# Side-chain swaps in a minibinder against an FMN-binding transcriptional regulator

The target, an FMN-binding negative transcriptional regulator from Chloroflexota, had the sequence MDVLYIPKQYQETDPAVIADFIKHNDFATVISVVEGLPVASHIPLELVDQDGKQLLWGHFARANKQWQSFDPDQQILVIFAGAHSYISPRWYTQPQVPTWNYMVVHVYGKPRLIHEGPELYNIVHRLTAIYEANAATPPYTLESLPPDLVEKQLKGIVGFEIVVERIEAKFKMSQNRDAESYANIIEALHATGDDVKQAVAAEMERRQDGLFGE

The starting 91-residue minibinder was SAEYAAAAKRLTDKLKKAGWPKADLSKLQRDLKILAENGNPEAAELLSQVNAVVADPDATKSEIIRLFMALMDLVNKIQIELDPDLRKYFQ

The two are predicted to dock like this:
């Protein structure tokens, strides 16, 4: 049963596109349920392929008690959200109502807590390496830190691994519109000078030939 | 080589299960030796350091943790070298 409402024309099913999206929009919302109440945190996660499974690795500050709600037998929800934009009816070739273009990926999976040791170090180390990959050479590494500082800082966090069981992806990008309206939207979003709206335009451009040919 | 890739995987798996005790560090020596003998100079240097710490009854917790950190860095470098998709991601 699909939990995210995804009209078919907006559904994304290509695993490579989804993985790339997660990696580029990795500051996720992590949701668990405690006695019927949703609890959420906003943290970066790494998507990892290991032993034939898709995994999400992340960590909480130990003071963030959400990790106490993680039950290895109960799915949690992770939301990756990308760029979004209002789409003005002025840009269409035909009268239309206002709408929004946006991109989201929902992941359901079962968590495992990682409280200490080299595995916990590795979660933070790999995440640091991802963000430092575009830094000036040489990139910062956690290995350069005094071991006593690292151990002390690790006591302040709780790591986790989510075994991915379900992925739902919605990329609403005006796919249901005619080619001229689609091109008008792209041009208008670029003209805004807004980085977020231009990212929506860029995603629409990547899809344009597949939707309309050429 | 297959022997190298298998040793790297076993070393990685053991590091995932390890805590900080010296006893967990000593479990890594065999696979680290295989990496060293198959041409990894960082593995050879770390093997020497691990052997010294394991043999030293006065080794400090800080020394042990430093070796676990360096070993985790090593296995990540090897994983990136062996997987073209990871090389792109970490560039």
């Amino acid at each position: 049963m699909d939990v995210l409402y995804i009209p078919k024309q907006y559904q994304e099913t290509d695993p490579a596109v989804i993985a790339d999206f997660i990696k580029h929009n990795d500051f996720a919302t992590v949701i668990s349920v405690v006695e019927g109440l949703p609890v959420a945190s906003h943290i970066p996660l790494e998507l990892v392929d290991q032993d034939g499974k898709q995994l999400l690795w992340g960590h909480f500050a130990r003071a963030n008690k959400q990790w106490q709600s993680f039950d290895p037998d109960q799915q949690i929800l992770v939301i990756f959200a990308g760029a979004h934009s209002y789409i003005s009816p002025r840009w269409y070739t035909q009268p239309q109502v206002p709408t929004w273009n946006y991109m989201v990926v929902h992941v359901y999976g079962k968590p495992r807590l990682i409280h200490e040791g080299p595995e916990l170090y590795n979660i933070v180390h790999r995440l640091t390496a991802i963000y430092e990959a575009n830094a000036a050479t040489p990139p910062y590494t956690l290995e350069s830190l005094p071991p006593d500082l690292v151990e002390k800082q690790l006591k302040g966090i709780v790591g986790f691994e989510i075994v991915v069981e379900r992925i739902e992806a919605k990329f609403k990008m005006s796919q249901n519109r005619d080619a001229e309206s689609y091109a008008n939207i792209i041009e208008a979003l670029h003209a805004t000078g807004d980085d977020v709206k231009q990212a929506v335009a860029a995603e629409m451009e990547r899809r344009q030939d597949g939707l309309f040919g050429e | 080589s297959a022997e190298y890739a298998a040793a790297a995987k076993r070393l990685t798996d053991k590091l995932k299960k390890a805590g900080w005790p010296k006893a967990d560090l000593s479990k890594l020596q065999r696979d680290l030796k295989i990496l060293a003998e198959n041409g990894n100079p960082e593995a050879a240097e770390l093997l020497s350091q691990v052997n010294a710490v394991v043999a030293d009854p006065d080794a400090t917790k800080s020394e042990i943790i430093r070796l676990f950190m360096a070993l985790m860095d090593l296995v990540n470098k090897i994983q990136i070298e062996l997987d073209p998709d990871l090389r792109k991601y970490f560039q």

The site centred on the target's helical residues from Pro118 to Ile130 and from Pro147 to Leu154, faced mainly by binder helix 4. All structures and binding outcomes were computed, and none was tested experimentally. Each mutant was built on, and compared with, the best design so far, called the current lead. Swapped residues belong to the binder, and their contact partners to the target.

## The loop and helix 4 around Pro118 and Pro147

A18S/W20E changed two loop residues: Ala18 lay against Pro118, and Trp20 against Gly117, Pro118 and Leu154. In predicted binding, the advantage went to the current lead by a wide margin. The mutant could not be placed reliably, perhaps because polar side chains suited this nonpolar patch poorly.

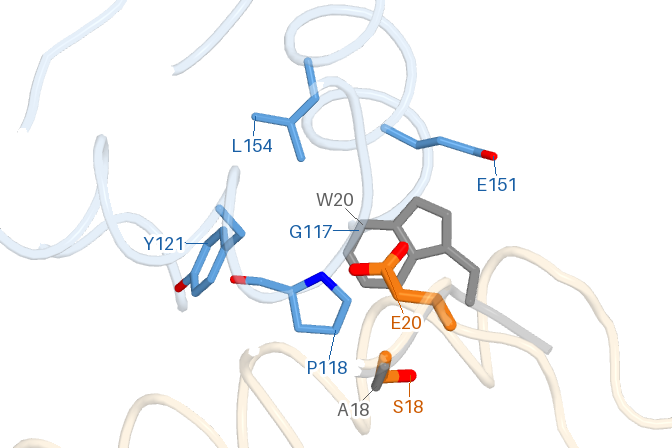
A18S/W20E near target Gly117, Pro118 and Leu154, with old side chains gray, new ones orange and target residues blue. These views use one predicted model apiece and draw its polar contacts as dashes; the text follows the consensus of the predictions, so the two can differ.

W20F/M69R shrank the same ring and replaced Met69, which met Tyr121, Pro147 and Val150. The modelled interaction was severely undermined, and the pose became uncertain. Reduced ring coverage or a charge among hydrophobic partners could have been responsible.

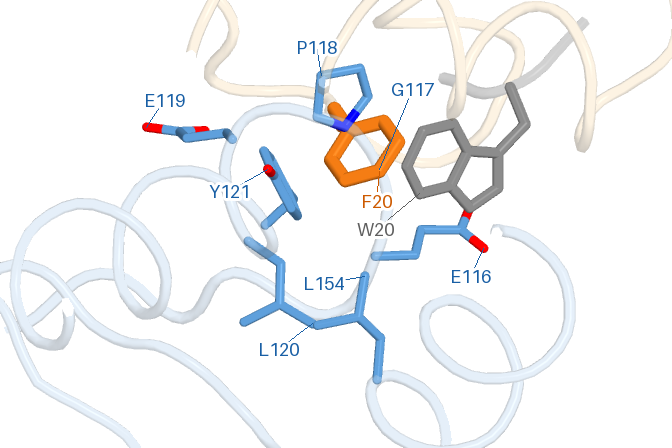
W20F near target Gly117, Pro118 and Leu154.

W20R/M69S put polar residues at those two nonpolar contacts. Predicted binding was greatly impaired. No dependable pose emerged, consistent with a need for hydrophobic bulk at one or both positions.

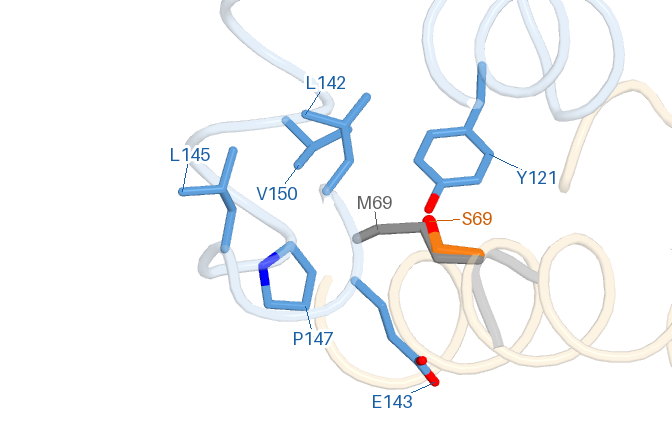
M69S near target Tyr121, Pro147 and Val150.

## Helix 1 and the margins of the site

K9I/I65V altered Lys9, salt-bridged to Asp51, and Ile65, which rested on Pro147 and Glu151. Expected affinity fell, and the binder's placement was unresolved. Isoleucine cannot form that ion pair, and valine probably reached less far.

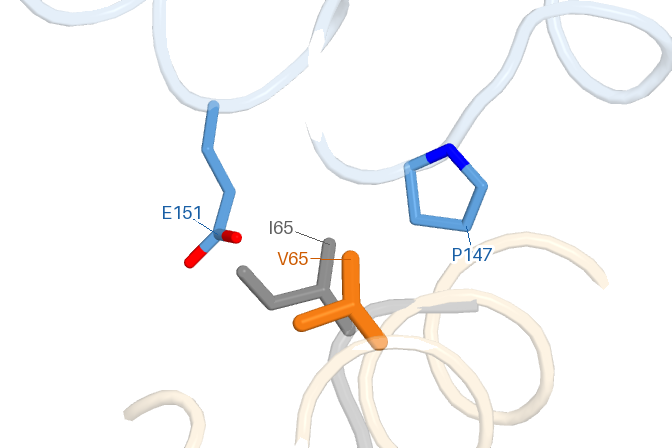
I65V near target Pro147 and Glu151.

K16H/S62L replaced Lys16, which hydrogen-bonded to Gln50 and lay against Glu119 near the like-charged Arg112, and Ser62, which grazed Pro147 and Asp148. The prediction made it a loser by a large margin, without a trustworthy pose. Histidine may have lacked lysine's reach, or leucine may have crowded the edge.

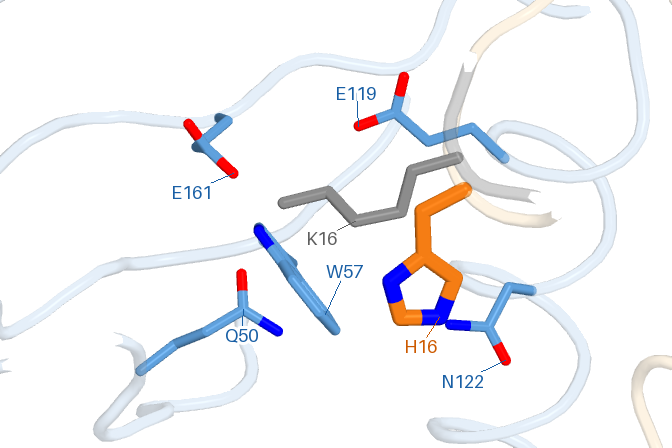
K16H near target Gln50, Glu119 and Glu161.

N76S/Y89F changed Asn76, hydrogen-bonded to Asn122 and touching Arg126, and helix 5's Tyr89, which contacted Lys23 and Ile130. The computed comparison favored the current lead. The mutant's pose was unclear, though serine was plausibly too short to replace the amide.

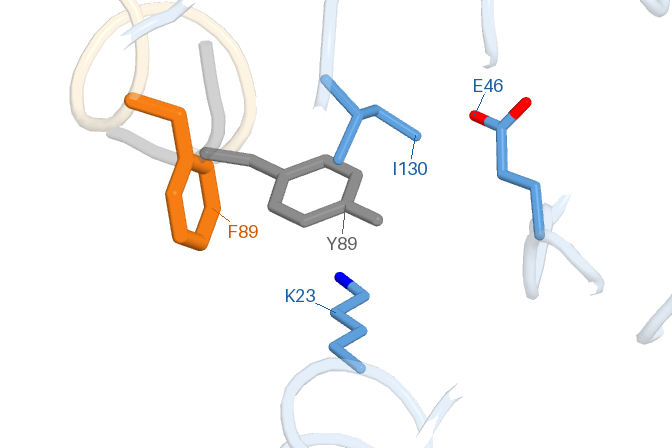
Y89F near target Lys23 and Ile130.

K16Y/M69R revisited the lysine beside Gln50 and the methionine on Tyr121, Pro147 and Val150. The predicted interaction was sharply weakened, with no settled binding mode. Arg69 was shared with an earlier large loss, casting suspicion on it without clearing Tyr16.

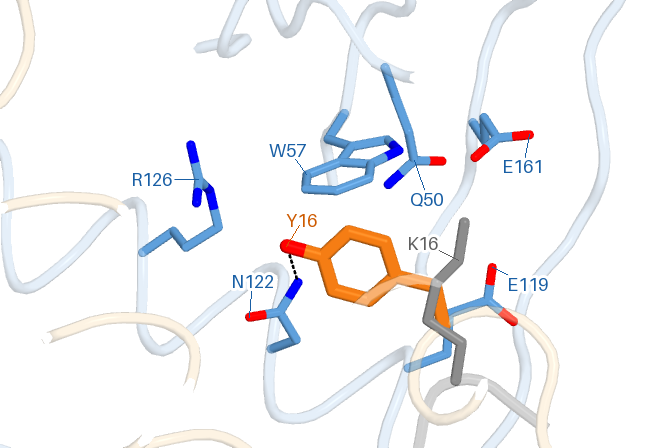
K16Y near target Gln50, Glu119 and Glu161.

## The Asn122 face and its flanks

M72I/Y89R replaced Met72, which lay on Pro118, Tyr121 and Asn122, and the tyrosine beside Lys23 and Ile130. Modelled binding was greatly improved, and this mutant became the current lead. Ile72 kept the methionine's partners and added His125, while Arg89 kept the tyrosine's and hydrogen-bonded to the Lys23 backbone. A snugger branched side chain and a long hydrogen-bond donor may both have helped, but their effects were not separated.

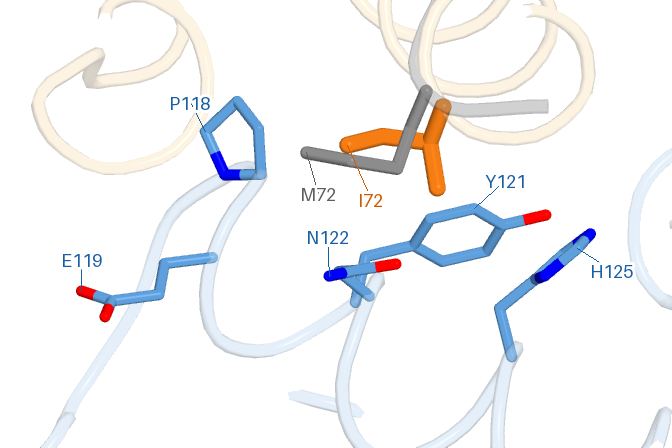
M72I near target Pro118, Tyr121, Asn122 and His125.

K61R/F68K altered Lys61, salt-bridged to Glu151, and Phe68, which covered Pro118. Predicted affinity dropped steeply, and no reliable pose remained. Since arginine preserved the charge at 61, exchanging the ring for lysine seemed the likelier cause.

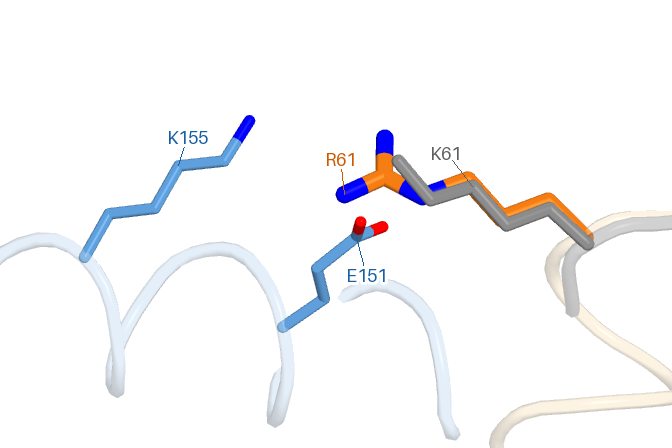
K61R near target Glu151 and Lys155.

S62F/Q79A changed Ser62, now hydrogen-bonded to Asp148, and Gln79, hydrogen-bonded to Arg126. It was a heavy loser in predicted binding. Phe62 leaned on Pro147, and Ala79 made no lasting contact. The binder also lost Trp20's contact with Leu154 and Arg89's bond to Lys23. Added nonpolar contact apparently did not repay the missing hydrogen bonds.

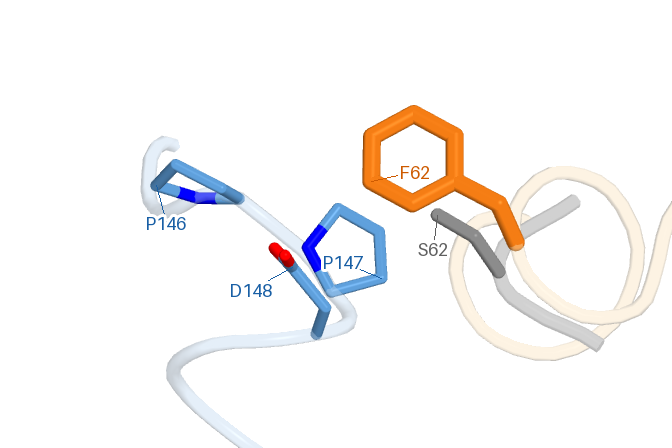
S62F near target Pro146, Pro147 and Asp148.

F68Y/I72L varied two residues on Pro118, of which Ile72 also reached Tyr121, Asn122 and His125. The modelled advantage stayed with the current lead. Tyr68 held Pro118, but Leu72 and binder Asn76 no longer lay against His125, and Arg89 lost its backbone bond. New hydrogen bonds from binder Arg66 to the Glu143 and Leu145 backbones, and from Asn76 to Arg126, did not compensate. Isoleucine's branching may have suited this spot better.

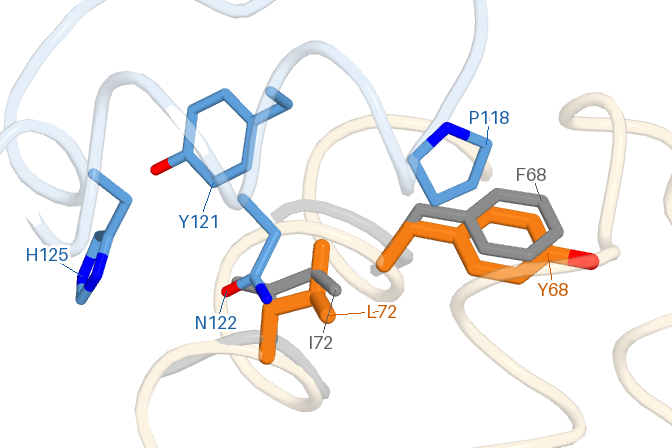
F68Y/I72L near target Pro118, Tyr121, Asn122 and His125.

W20F/R89Y changed the tryptophan over Gly117, Pro118 and Leu154, and returned the arginine bonded to Lys23 to tyrosine. The computed interaction was badly undermined, leaving the pose in doubt. Both swaps plausibly mattered, since one trimmed the ring and the other undid part of the earlier gain.

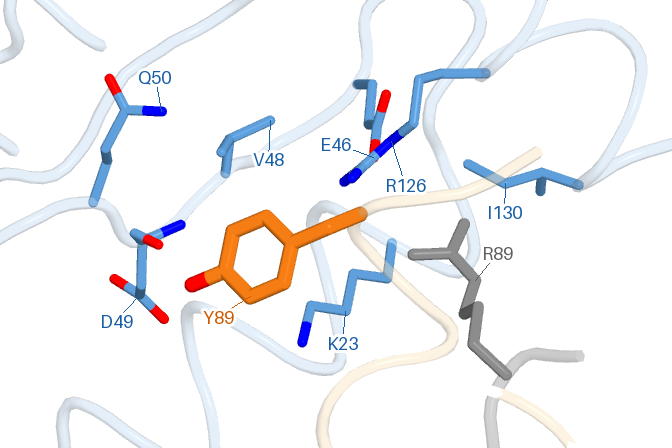
R89Y near target Lys23 and Ile130.

## The loop and the His125 region

P21N/K77R changed Pro21 in the loop and Lys77 in helix 4, neither in steady contact with the target. Predicted binding improved, and the mutant became the current lead, retaining M72I/Y89R. The new residues also made no steady contact. However, binder Trp20 traded Leu154 for Tyr121, Ala18 left Pro118, and Asn76 gained a hydrogen bond to Arg126. The effect was presumably indirect, perhaps through a loop relaxed by losing proline.

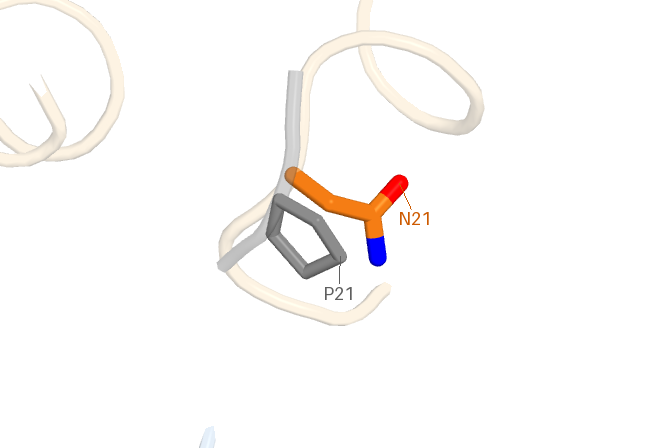
P21N, with no target residue close enough to be drawn.

F68Y/D73Y altered the ring on Pro118 and Asp73, which hydrogen-bonded to His125 but sat against the like-charged Glu143. Expected affinity held about steady, and the current lead was kept. Tyr68 stayed on Pro118 and Tyr73 touched His125 and Glu143, but binder positions 73 and 76 both lost their hydrogen bonds to His125. Relief of repulsion may have offset that cost. The tolerance of Tyr68 also pointed tentatively to I72L as the liability in F68Y/I72L.

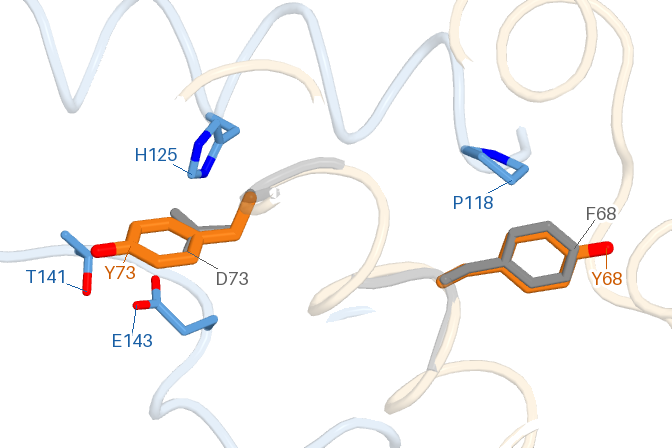
F68Y/D73Y near target Pro118, His125 and Glu143.

K16P/F90N replaced Lys16, by now salt-bridged to Glu161 as well as bonded to Gln50, and Phe90, which lay on Ala129 and Ile130. The prediction made it a loser. Pro16 retained only Glu119, and Asn90 had no stable partner. Losing either the polar links or the hydrophobic cover could explain the decline.

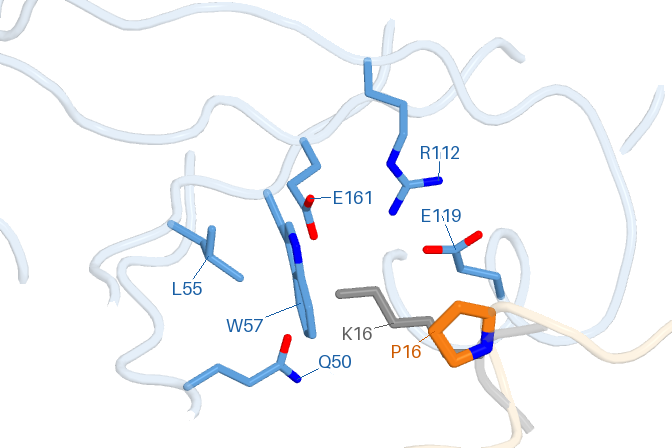
K16P near target Gln50, Glu119 and Glu161.

G19W/D73P changed Gly19, which only brushed Pro118, and the aspartate bonded to His125. Computed binding favored the current lead. Trp19 reached Glu116, and binder Arg89 gained a salt bridge to Asp49 and a bond from its own backbone to Lys23. Pro73 still touched His125 but could not hydrogen-bond to it, and binder Ile72 and Asn76 lost that histidine. Proline may have distorted helix 4.

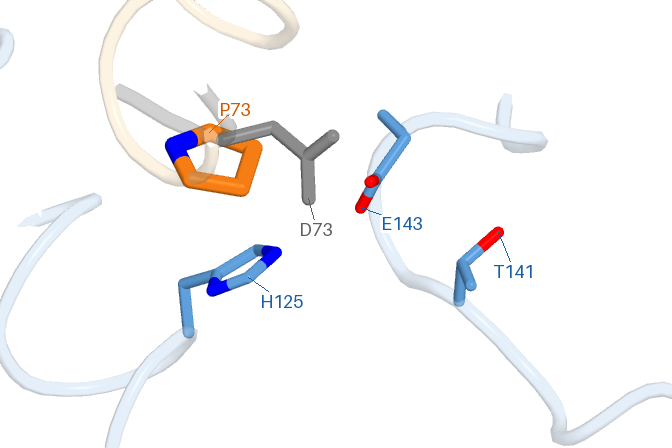
D73P near target His125, Thr141 and Glu143.

## The Pro147 patch

I65A/M69I changed Ile65, on Pro147 and Glu151, and Met69, on Tyr121, Glu143, Pro147 and Val150. The modelled interaction was weakened. Ala65 only skimmed Pro147, Ile69 lost Glu143, and the binder shifted. Its Asp73 gained hydrogen bonds to Tyr121 and Ser144, but Lys61 left Glu151 and Ile72 left His125. Shorter side chains probably let helix 4 settle less favorably.

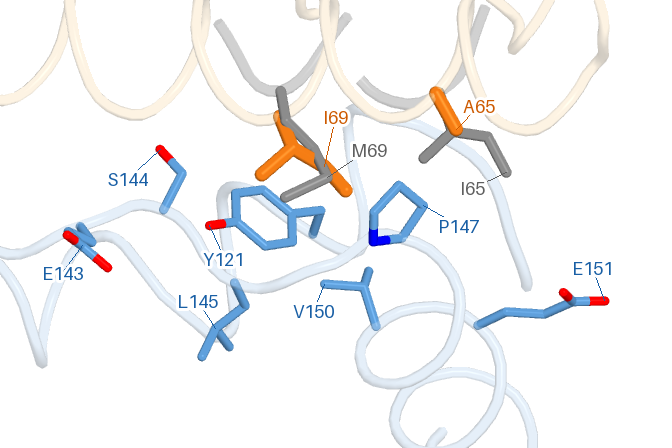
I65A/M69I near target Tyr121, Pro147, Val150 and Glu151.

## What the target asks of a binder

The best design carried P21N/M72I/K77R/Y89R and was predicted to bind far better than the start, with a confidently modelled interface. Its sequence was SAEYAAAAKRLTDKLKKAGWNKADLSKLQRDLKILAENGNPEAAELLSQVNAVVADPDATKSEIIRLFMALIDLVNRIQIELDPDLRKRFQ

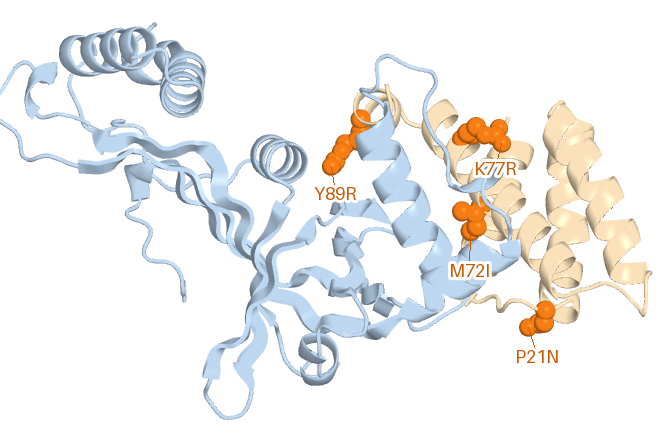
The final complex, with the target pale blue, the binder pale orange and side chains that differ from the start as orange spheres.

Because swaps came in pairs, preferences at single positions remained inferences. The predictions favored a hydrophobic centre on the binder: tryptophan at 20 and an aromatic ring at 68 over target Pro118, isoleucine at 65 and methionine at 69 over Pro147, and isoleucine at 72 reaching His125. Binder Phe90 extended this cover to Ala129 and Ile130.

Around that centre, they favored long or hydrogen-bonding side chains. Binder Lys9, Lys16 and Lys61 paired with target Asp51, Glu161 and Glu151, while Asn76 and Gln79 engaged the Asn122, His125 and Arg126 face. Binder Arg89 bonded to the Lys23 backbone and, in the final model, formed a salt bridge with Asp26. Asn21 and Arg77 were favored together despite making no steady contact, and position 73 tolerated tyrosine.

The predictions argued against shrinking or charging the hydrophobic centre, placing bulky residues at 62, introducing proline at helical positions 16 or 73, and stripping polar partners from the rim.